Minibinder variants against a bacterial dehydrogenase

An aspartate on a helix of the target, a bacterial dehydrogenase, places a negative charge beside a largely hydrophobic patch. That patch is flanked by an exposed strand edge and a loop of prolines and phenylalanines, and together they form the site for a 64-residue minibinder. All structures and effects on binding described here come from computational prediction, not from laboratory measurement.

Target sequence: MNNIFRPPFSEEQAAVLDPINQYFAGHANDNAAHMRAAFLPTAHIESMREGVFTSWPLDVYCERFKGTPAADEAERERIVDWIDVQGSAACARITLVHGATTFTDYFVLLKTEAGWKIANKAFHGEPT

Starting binder sequence: MGFLPVNFEGQAYYISRVVAKGHVFLLVENEGIYRVYVDGELVVKTSDAEKFSELVEKIEELSK

Predicted structure:
Amino acid sequence: MNNIFRPPFSEEQAAVLDPINQYFAGHANDNAAHMRAAFLPTAHIESMREGVFTSWPLDVYCERFKGTPAADEAERERIVDWIDVQGSAACARITLVHGATTFTDYFVLLKTEAGWKIANKAFHGEPT
Amino acid sequence: MGFLPVNFEGQAYYISRVVAKGHVFLLVENEGIYRVYVDGELVVKTSDAEKFSELVEKIEELSK
Repeated sequence: MNNIFRPPFSEEQAAVLDPINQYFAGHANDNAAHMRAAFLPTAHIESMREGVFTSWPLDVYCERFKGTPAADEAERERIVDWIDVQGSAACARITLVHGATTFTDYFVLLKTEAGWKIANKAFHGEPT
Repeated sequence: MGFLPVNFEGQAYYISRVVAKGHVFLLVENEGIYRVYVDGELVVKTSDAEKFSELVEKIEELSK
């Protein structure tokens, strides 16, 4: 009785992958258009680095993407650690192994008329 | 192209979600087993990577 396979995610958990896929493509292609497709226009990207709080509005965050993929892109790894969904709200954790730095991203997301969007990113970077 | 690695119950799944022709396709690989779901219903299960790749190409073409 173990031959029936269940889907690994609910339909809404799978739908949350849509903006996450755009976010991964934004990094992979160093491309702001993917980031704008992933995030709400009001989103902020925030971190504590060496005791200093940094908060970037999406427009400022997007200035960092110049269309020049990293030389080590083929070696970079990105994985969704988990997704939790309740109604029109969700959160997710992402691990990015980008060369010598490993980032942990925490997303909060909202389901909008245009689909799921990332409302905020809080992150931490540390040596790989 | 477009498959995301996702952890579920301690295992890695590679998932692509495609919306085409009014349907949601969920394309899933885990431990060499390939599955295609249409609107939440499992319609293909195979260990044949070439068969799965051909299905993925056809589904992605529908989304254009």

The binder's first strand pairs with the target's strand edge at Val80, while side chains from its first four strands meet the helix and the loop. Every mutation is in the binder, and each candidate is made from, and compared with, the best design so far.

The first candidate, p.Arg17His, changes a second-strand arginine that lies against target Ala14 and Ala15 and forms a salt bridge with the helix aspartate, Asp18. Predicted affinity is lower, and the arginine stays. The variant cannot be placed reliably on the target. Histidine is shorter and mostly uncharged, so it probably cannot sustain the salt bridge.

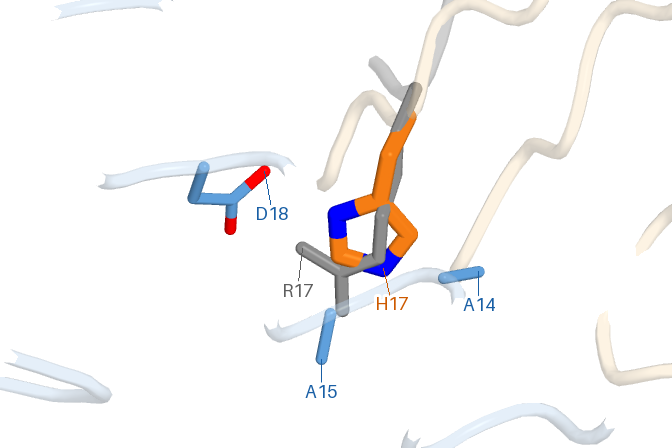
The p.Arg17His mutation near target Ala14, Ala15 and Asp18, with the old side chain in gray, the new one in orange and target residues in blue. The close-ups each come from a single predicted structure, whose polar contacts are dashed; only those that persist from model to model count as bonds in the text.

On the fourth strand, p.Tyr37Phe removes the hydroxyl from a ring that rests on target Phe5 and Pro7. This candidate is inferior by the score and is set aside. Its position on the target is uncertain, and the old contacts do not explain the loss, since phenylalanine could offer much the same packing.

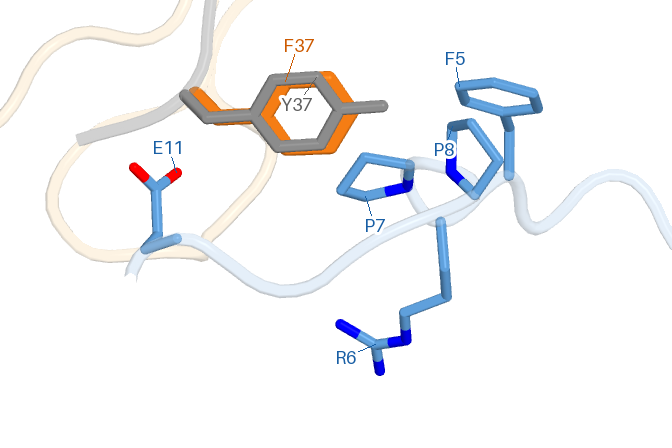
The p.Tyr37Phe mutation beside target Phe5, Arg6, Pro7 and Pro8.

Binder Ile15, on the second strand, touches target Phe9 and Leu17, where loop and helix meet. With p.Ile15Thr, predicted affinity is lower, so isoleucine is retained. No dependable bound structure emerges. Threonine likely covers less of this hydrophobic surface and brings a hydroxyl that the surface cannot satisfy.

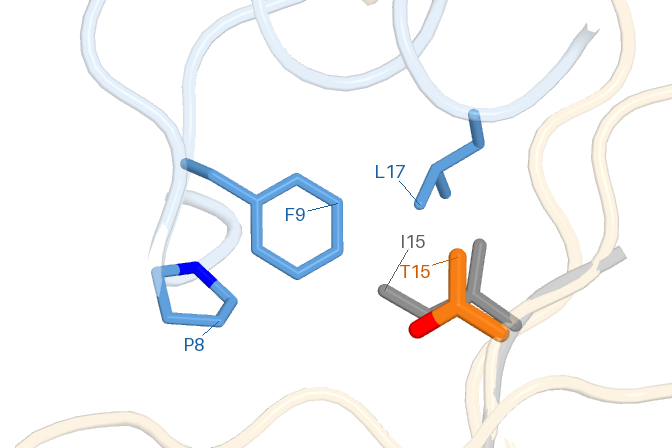
The p.Ile15Thr mutation with target Pro8, Phe9 and Leu17.

The mutation p.Asn7Lys alters a first-strand residue that contacts target Ile79 and Asp81 and shares a backbone hydrogen bond with Val80. Predicted affinity is about the same, and the change is not adopted. Lysine keeps all of these contacts, as might be expected where the hydrogen bond needs no particular side chain.

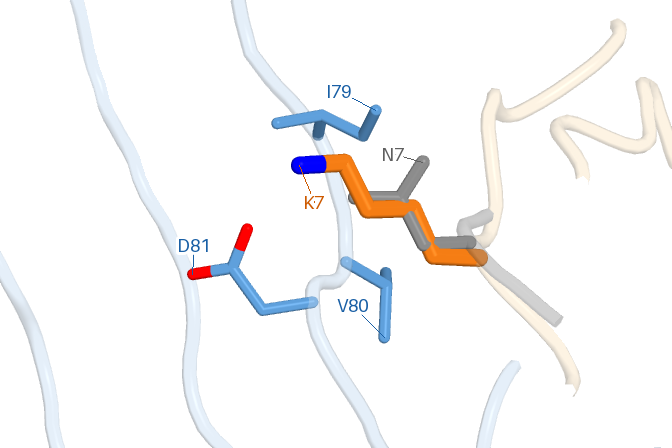
The p.Asn7Lys mutation along target Ile79, Val80 and Asp81.

The next candidate combines p.Gly2Thr, at a loop residue that only grazes target Asn21, with p.Ile15Tyr, at the contact with target Phe9 and Leu17. It is far inferior by the score, and neither mutation is kept. The prediction does not settle on a binding mode. Tyrosine may be too bulky and polar for the space isoleucine fills, but its effect cannot be separated from the loss of the flexible glycine.

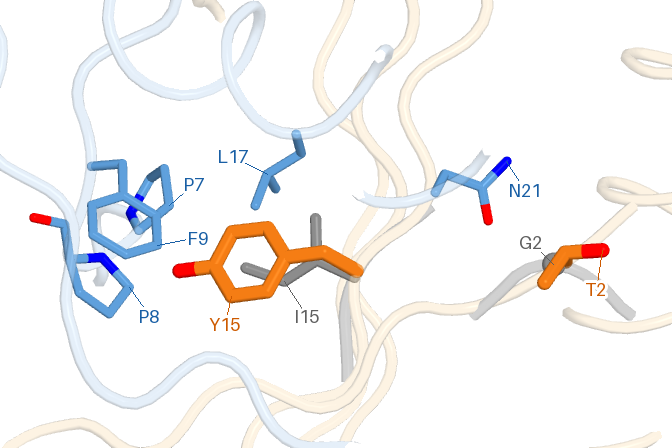
The p.Ile15Tyr and p.Gly2Thr mutations with target Pro7, Pro8, Phe9, Leu17 and Asn21.

In the first strand, p.Leu4Arg replaces a leucine nestled against Leu17, Ile20, Asn21 and Phe24 of the target helix. Predicted affinity is far lower, and leucine remains. The complex is too uncertain to show new contacts, but burying a charge on this mostly nonpolar face is probably costly.

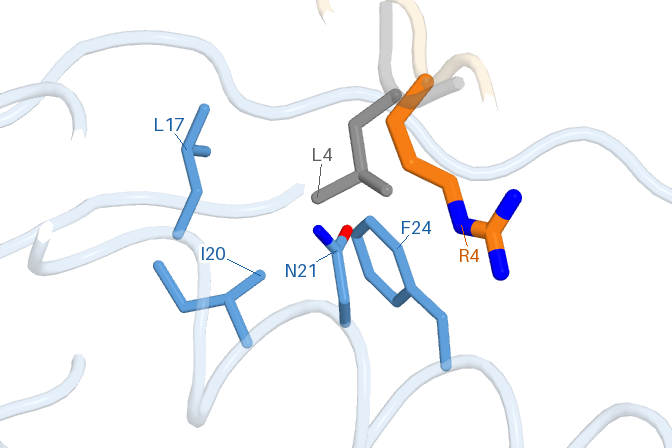
The p.Leu4Arg mutation facing target Leu17, Ile20, Asn21 and Phe24.

The third-strand mutation p.Val24Thr affects a residue with no consistent target contact. The candidate is about level by the score, so the starting design stands. Threonine also stays clear of the target, which likely explains the tolerance. Elsewhere, binder Tyr37 picks up a contact with target Arg6, to no evident benefit.

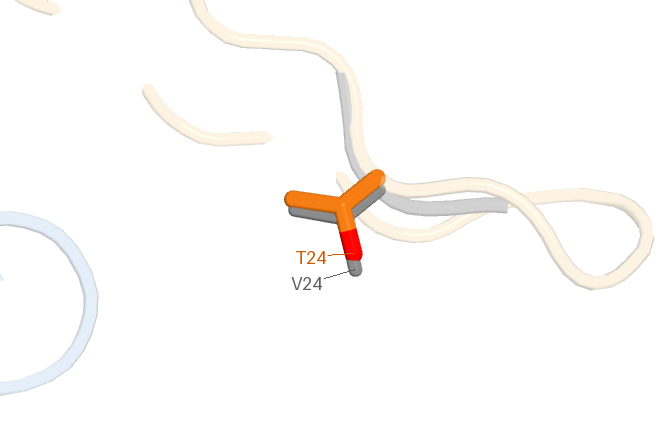
The p.Val24Thr mutation, with no target residue close enough to draw.

With p.Ala12Arg, a long, charged side chain replaces a second-strand alanine that makes no regular contact with the target. Predicted affinity is higher, and this becomes the best design so far. The arginine reaches target Ile79. Because isoleucine has no charge, the gain plausibly comes from packing by the arginine's long hydrocarbon stem.

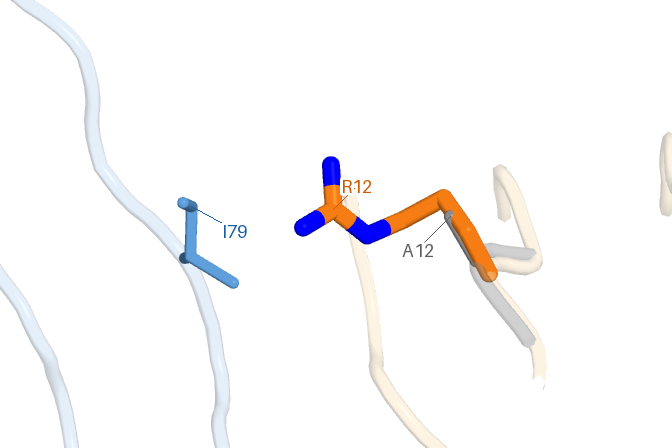
The p.Ala12Arg mutation next to target Ile79.

On this background, p.Ile15Ser puts a small polar residue where isoleucine meets target Phe9 and Leu17. The result is far inferior by the score and is discarded. No trustworthy placement is obtained. Serine has even less nonpolar surface than threonine, and the larger loss fits a need for hydrophobic filling here.

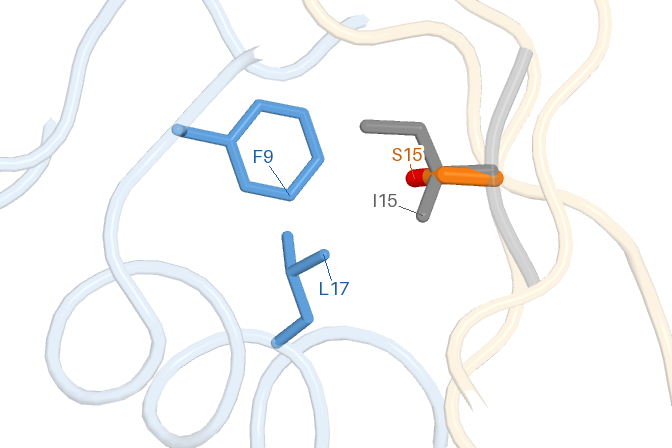
The p.Ile15Ser mutation with target Phe9 and Leu17.

Another candidate pairs p.Phe8Arg with p.Arg17Phe. Binder Phe8 rests on target Pro8, while binder Arg17 touches target Ala14 and Ala15 and pairs with the charge of Asp18. Predicted affinity is much lower, and both mutations are dropped. The bound arrangement is unresolved. One change puts a charge against a nonpolar loop and the other removes a salt bridge, so either or both could be responsible.

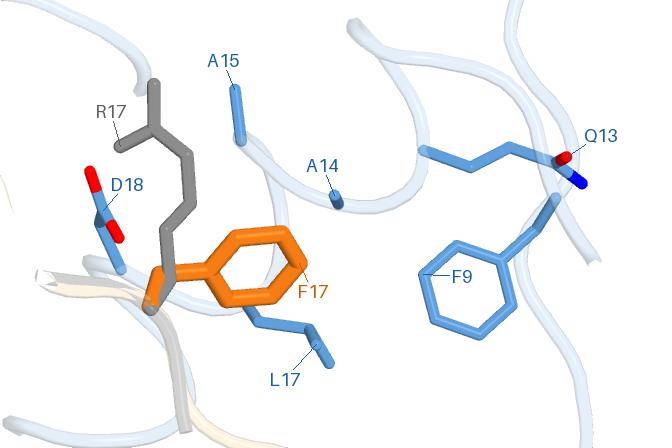
The p.Arg17Phe mutation, overlaid on the earlier design's pose, near target Ala14, Ala15, Leu17 and Asp18.

The mutation p.Leu26Trp enlarges a third-strand residue that sits against target Phe9 and Ala14. By the score it is far inferior, and leucine is kept. Although the variant has no reliable position to inspect, a reasonable inference is that the indole ring crowds the space between the binder's sheet and the target.

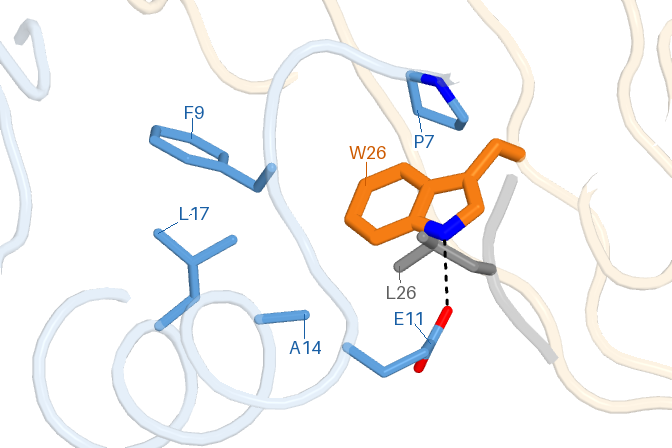
The p.Leu26Trp mutation among target Pro7, Phe9, Glu11, Ala14 and Leu17.

On the fifth strand, p.Lys45Glu reverses the charge of a residue that has no stable contact with the target. This candidate is superior by the score, and Glu45 is carried forward with Arg12. The glutamate does not engage the target either, so direct contacts leave the gain unexplained.

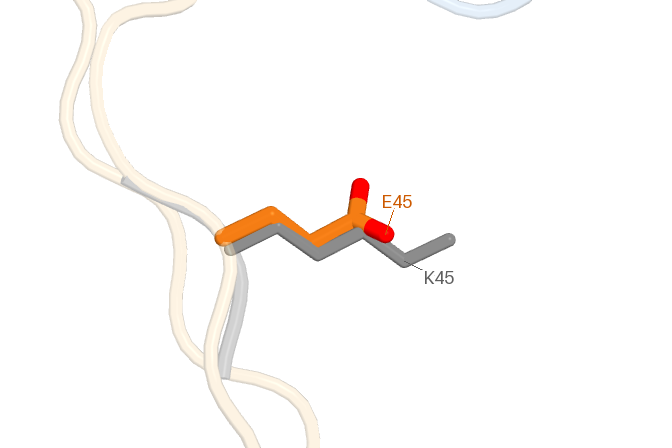
The p.Lys45Glu mutation, with no target residue within drawing range.

Next, p.Leu4Asp places a short acidic side chain where leucine now touches target Leu17, Asn21 and Phe24. Predicted affinity is far lower, and the mutation is rejected. Aspartate still meets target Asn21 and Phe24 but loses Leu17. Both charges have now fared badly here, which suggests that the helix face calls for a hydrophobic partner.

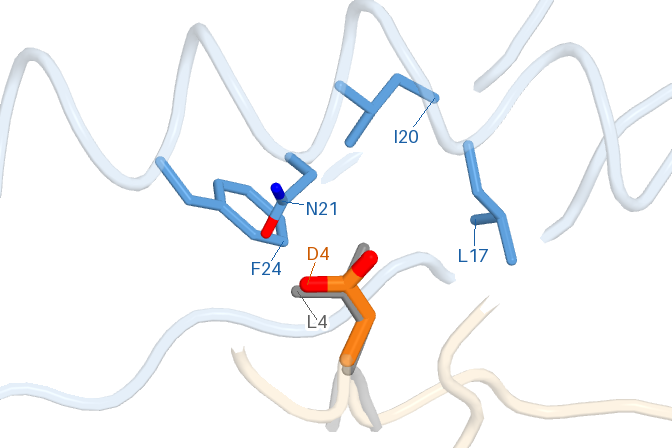
The p.Leu4Asp mutation facing target Leu17, Ile20, Asn21 and Phe24.

In the best design so far, binder Asn7 touches target Asp81 and bonds through its backbone to Val80. After p.Asn7Ile, predicted affinity is essentially unchanged, and asparagine stays. Isoleucine preserves these contacts and adds target Ile79, but binder Arg12 loses its own contact with that residue, so the two effects may cancel.

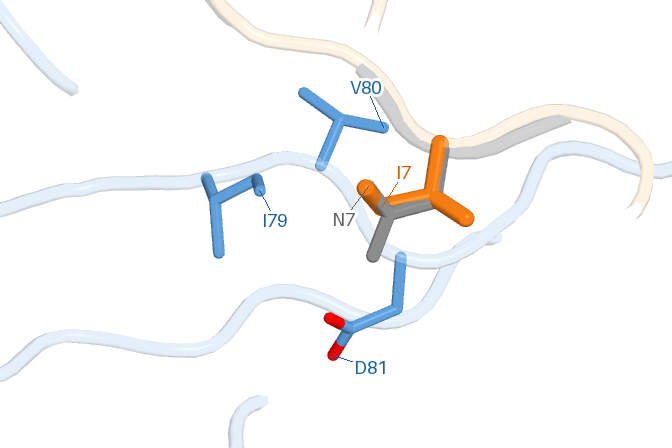
The p.Asn7Ile mutation along target Ile79, Val80 and Asp81.

Two second-strand mutations come together in p.Tyr13Asp and p.Arg17Ile. The tyrosine lies on target Pro8, and the arginine spans target Ala14, Ala15 and its salt-bridge partner Asp18. The pair is far inferior by the score and goes no further. No clear docking is predicted. Lost ring packing and the lost salt bridge are both plausible causes, and this candidate cannot tell them apart.

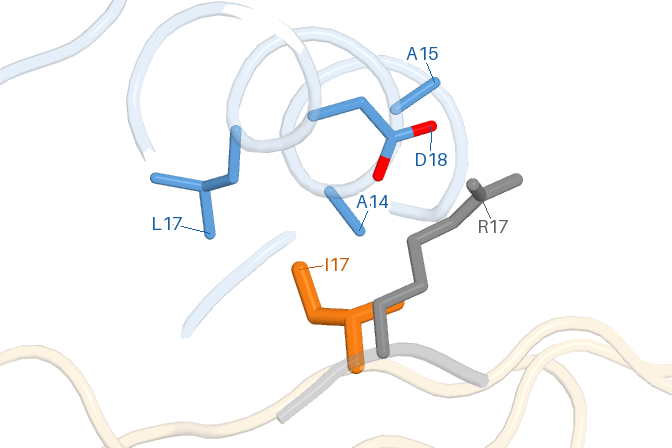
The p.Arg17Ile mutation near target Ala14, Ala15, Leu17 and Asp18.

A further candidate joins p.Pro5Ala with p.Tyr37Phe. The first-strand proline contacts target Ile79 and makes a backbone hydrogen bond with Val80, while the tyrosine at this stage touches target Arg6 and Pro7. Predicted affinity is higher, and both mutations enter the best design so far. Alanine keeps the backbone bond but gives up Ile79, and phenylalanine settles on target Phe5 and Pro7. Elsewhere, binder Glu9 gains a contact with target Pro8, and binder Leu42 loses one with target Phe5. Since p.Tyr37Phe alone is inferior in the starting design, the gain could reflect the alanine, the combination or the changed background, and neither mutation can take the credit.

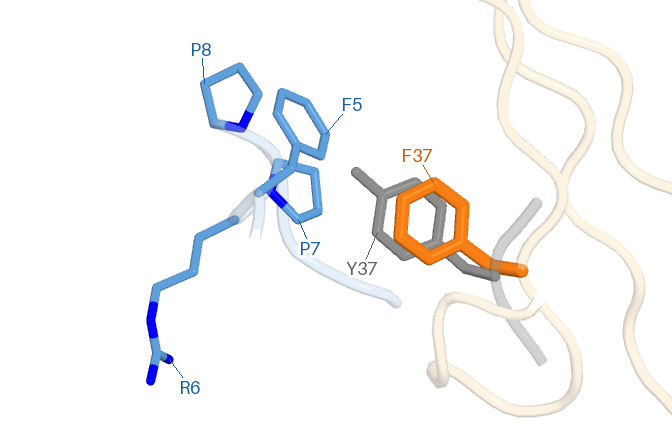
The p.Tyr37Phe mutation with target Phe5, Arg6, Pro7 and Pro8.

The mutation p.Arg12His shortens the side chain that leans on target Ile79. Predicted affinity is much lower, so arginine is retained. Histidine only brushes Ile79, and a new contact between that residue and binder Asn7 does not make up the difference. Alongside the alanine result, this suggests that reach matters at binder position 12, though so small a contact change may not explain the whole loss.

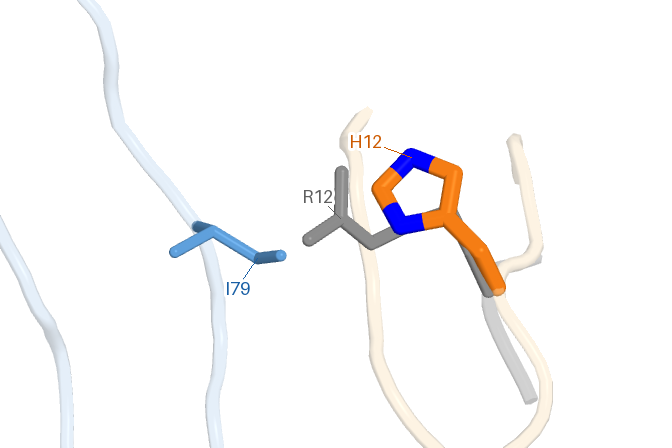
The p.Arg12His mutation next to target Ile79.

Applied to the updated binder, p.Asn7Lys replaces the asparagine that contacts target Asp81 and pairs with the Val80 backbone. The candidate is comparable by the score and is not taken up. Lysine holds both interactions and adds target Ile79, while binder Tyr13 loses touch with target Phe9. A positive charge near target Asp81 again brings no clear advantage, consistent with a position that acts mainly through its backbone.

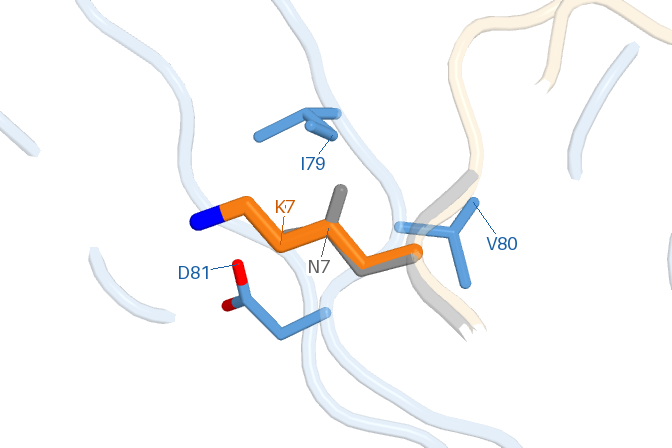
The p.Asn7Lys mutation beside target Ile79, Val80 and Asp81.

The best design overall carries p.Pro5Ala, p.Ala12Arg, p.Tyr37Phe and p.Lys45Glu. Its predicted affinity is far higher than that of the starting design, and its interface is modelled with confidence.

Final binder sequence: MGFLAVNFEGQRYYISRVVAKGHVFLLVENEGIYRVFVDGELVVETSDAEKFSELVEKIEELSK

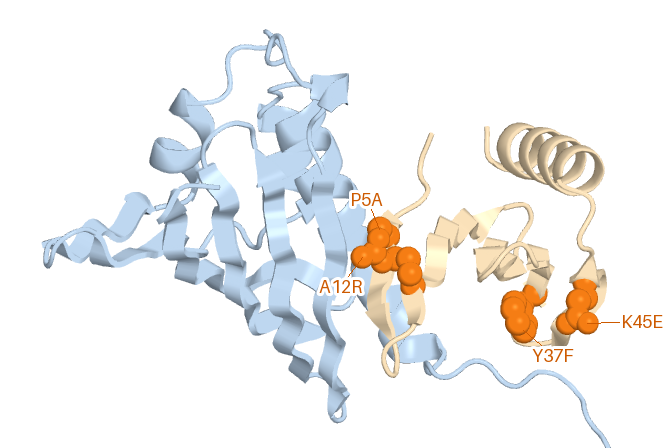
The whole final complex, with the target in pale blue, the binder in pale orange and the side chains that differ from the start as orange spheres.

The predictions favor a binder that pairs its first strand with target Val80, through the backbone at binder positions 5 and 7, and covers the neighboring hydrophobic surface with moderately sized aliphatic side chains. Binder Leu4 meets target Leu17, Ile20 and Phe24, and binder Val6 meets target Leu17 and Val80. Binder Ile15 and Leu26 share target Phe9. Aromatic residues at binder positions 8, 13 and 37 cover the target loop from Phe5 to Phe9, joined by binder Glu9 and Arg35, although their individual contributions are less well established.

Two binder arginines are favored, Arg17 for its salt bridge with target Asp18 and Arg12 apparently for its reach to target Ile79. Histidine substitutes for neither. In the binder, Glu45 is preferred without an evident contact, and Ala5 and Phe37 are supported only as a pair. Position 7 accepts asparagine, lysine or isoleucine, and position 24 accepts valine or threonine. The changes to avoid, by these predictions, are a charge at position 4, a small polar residue at 15, tryptophan at 26 and the loss of either favored arginine.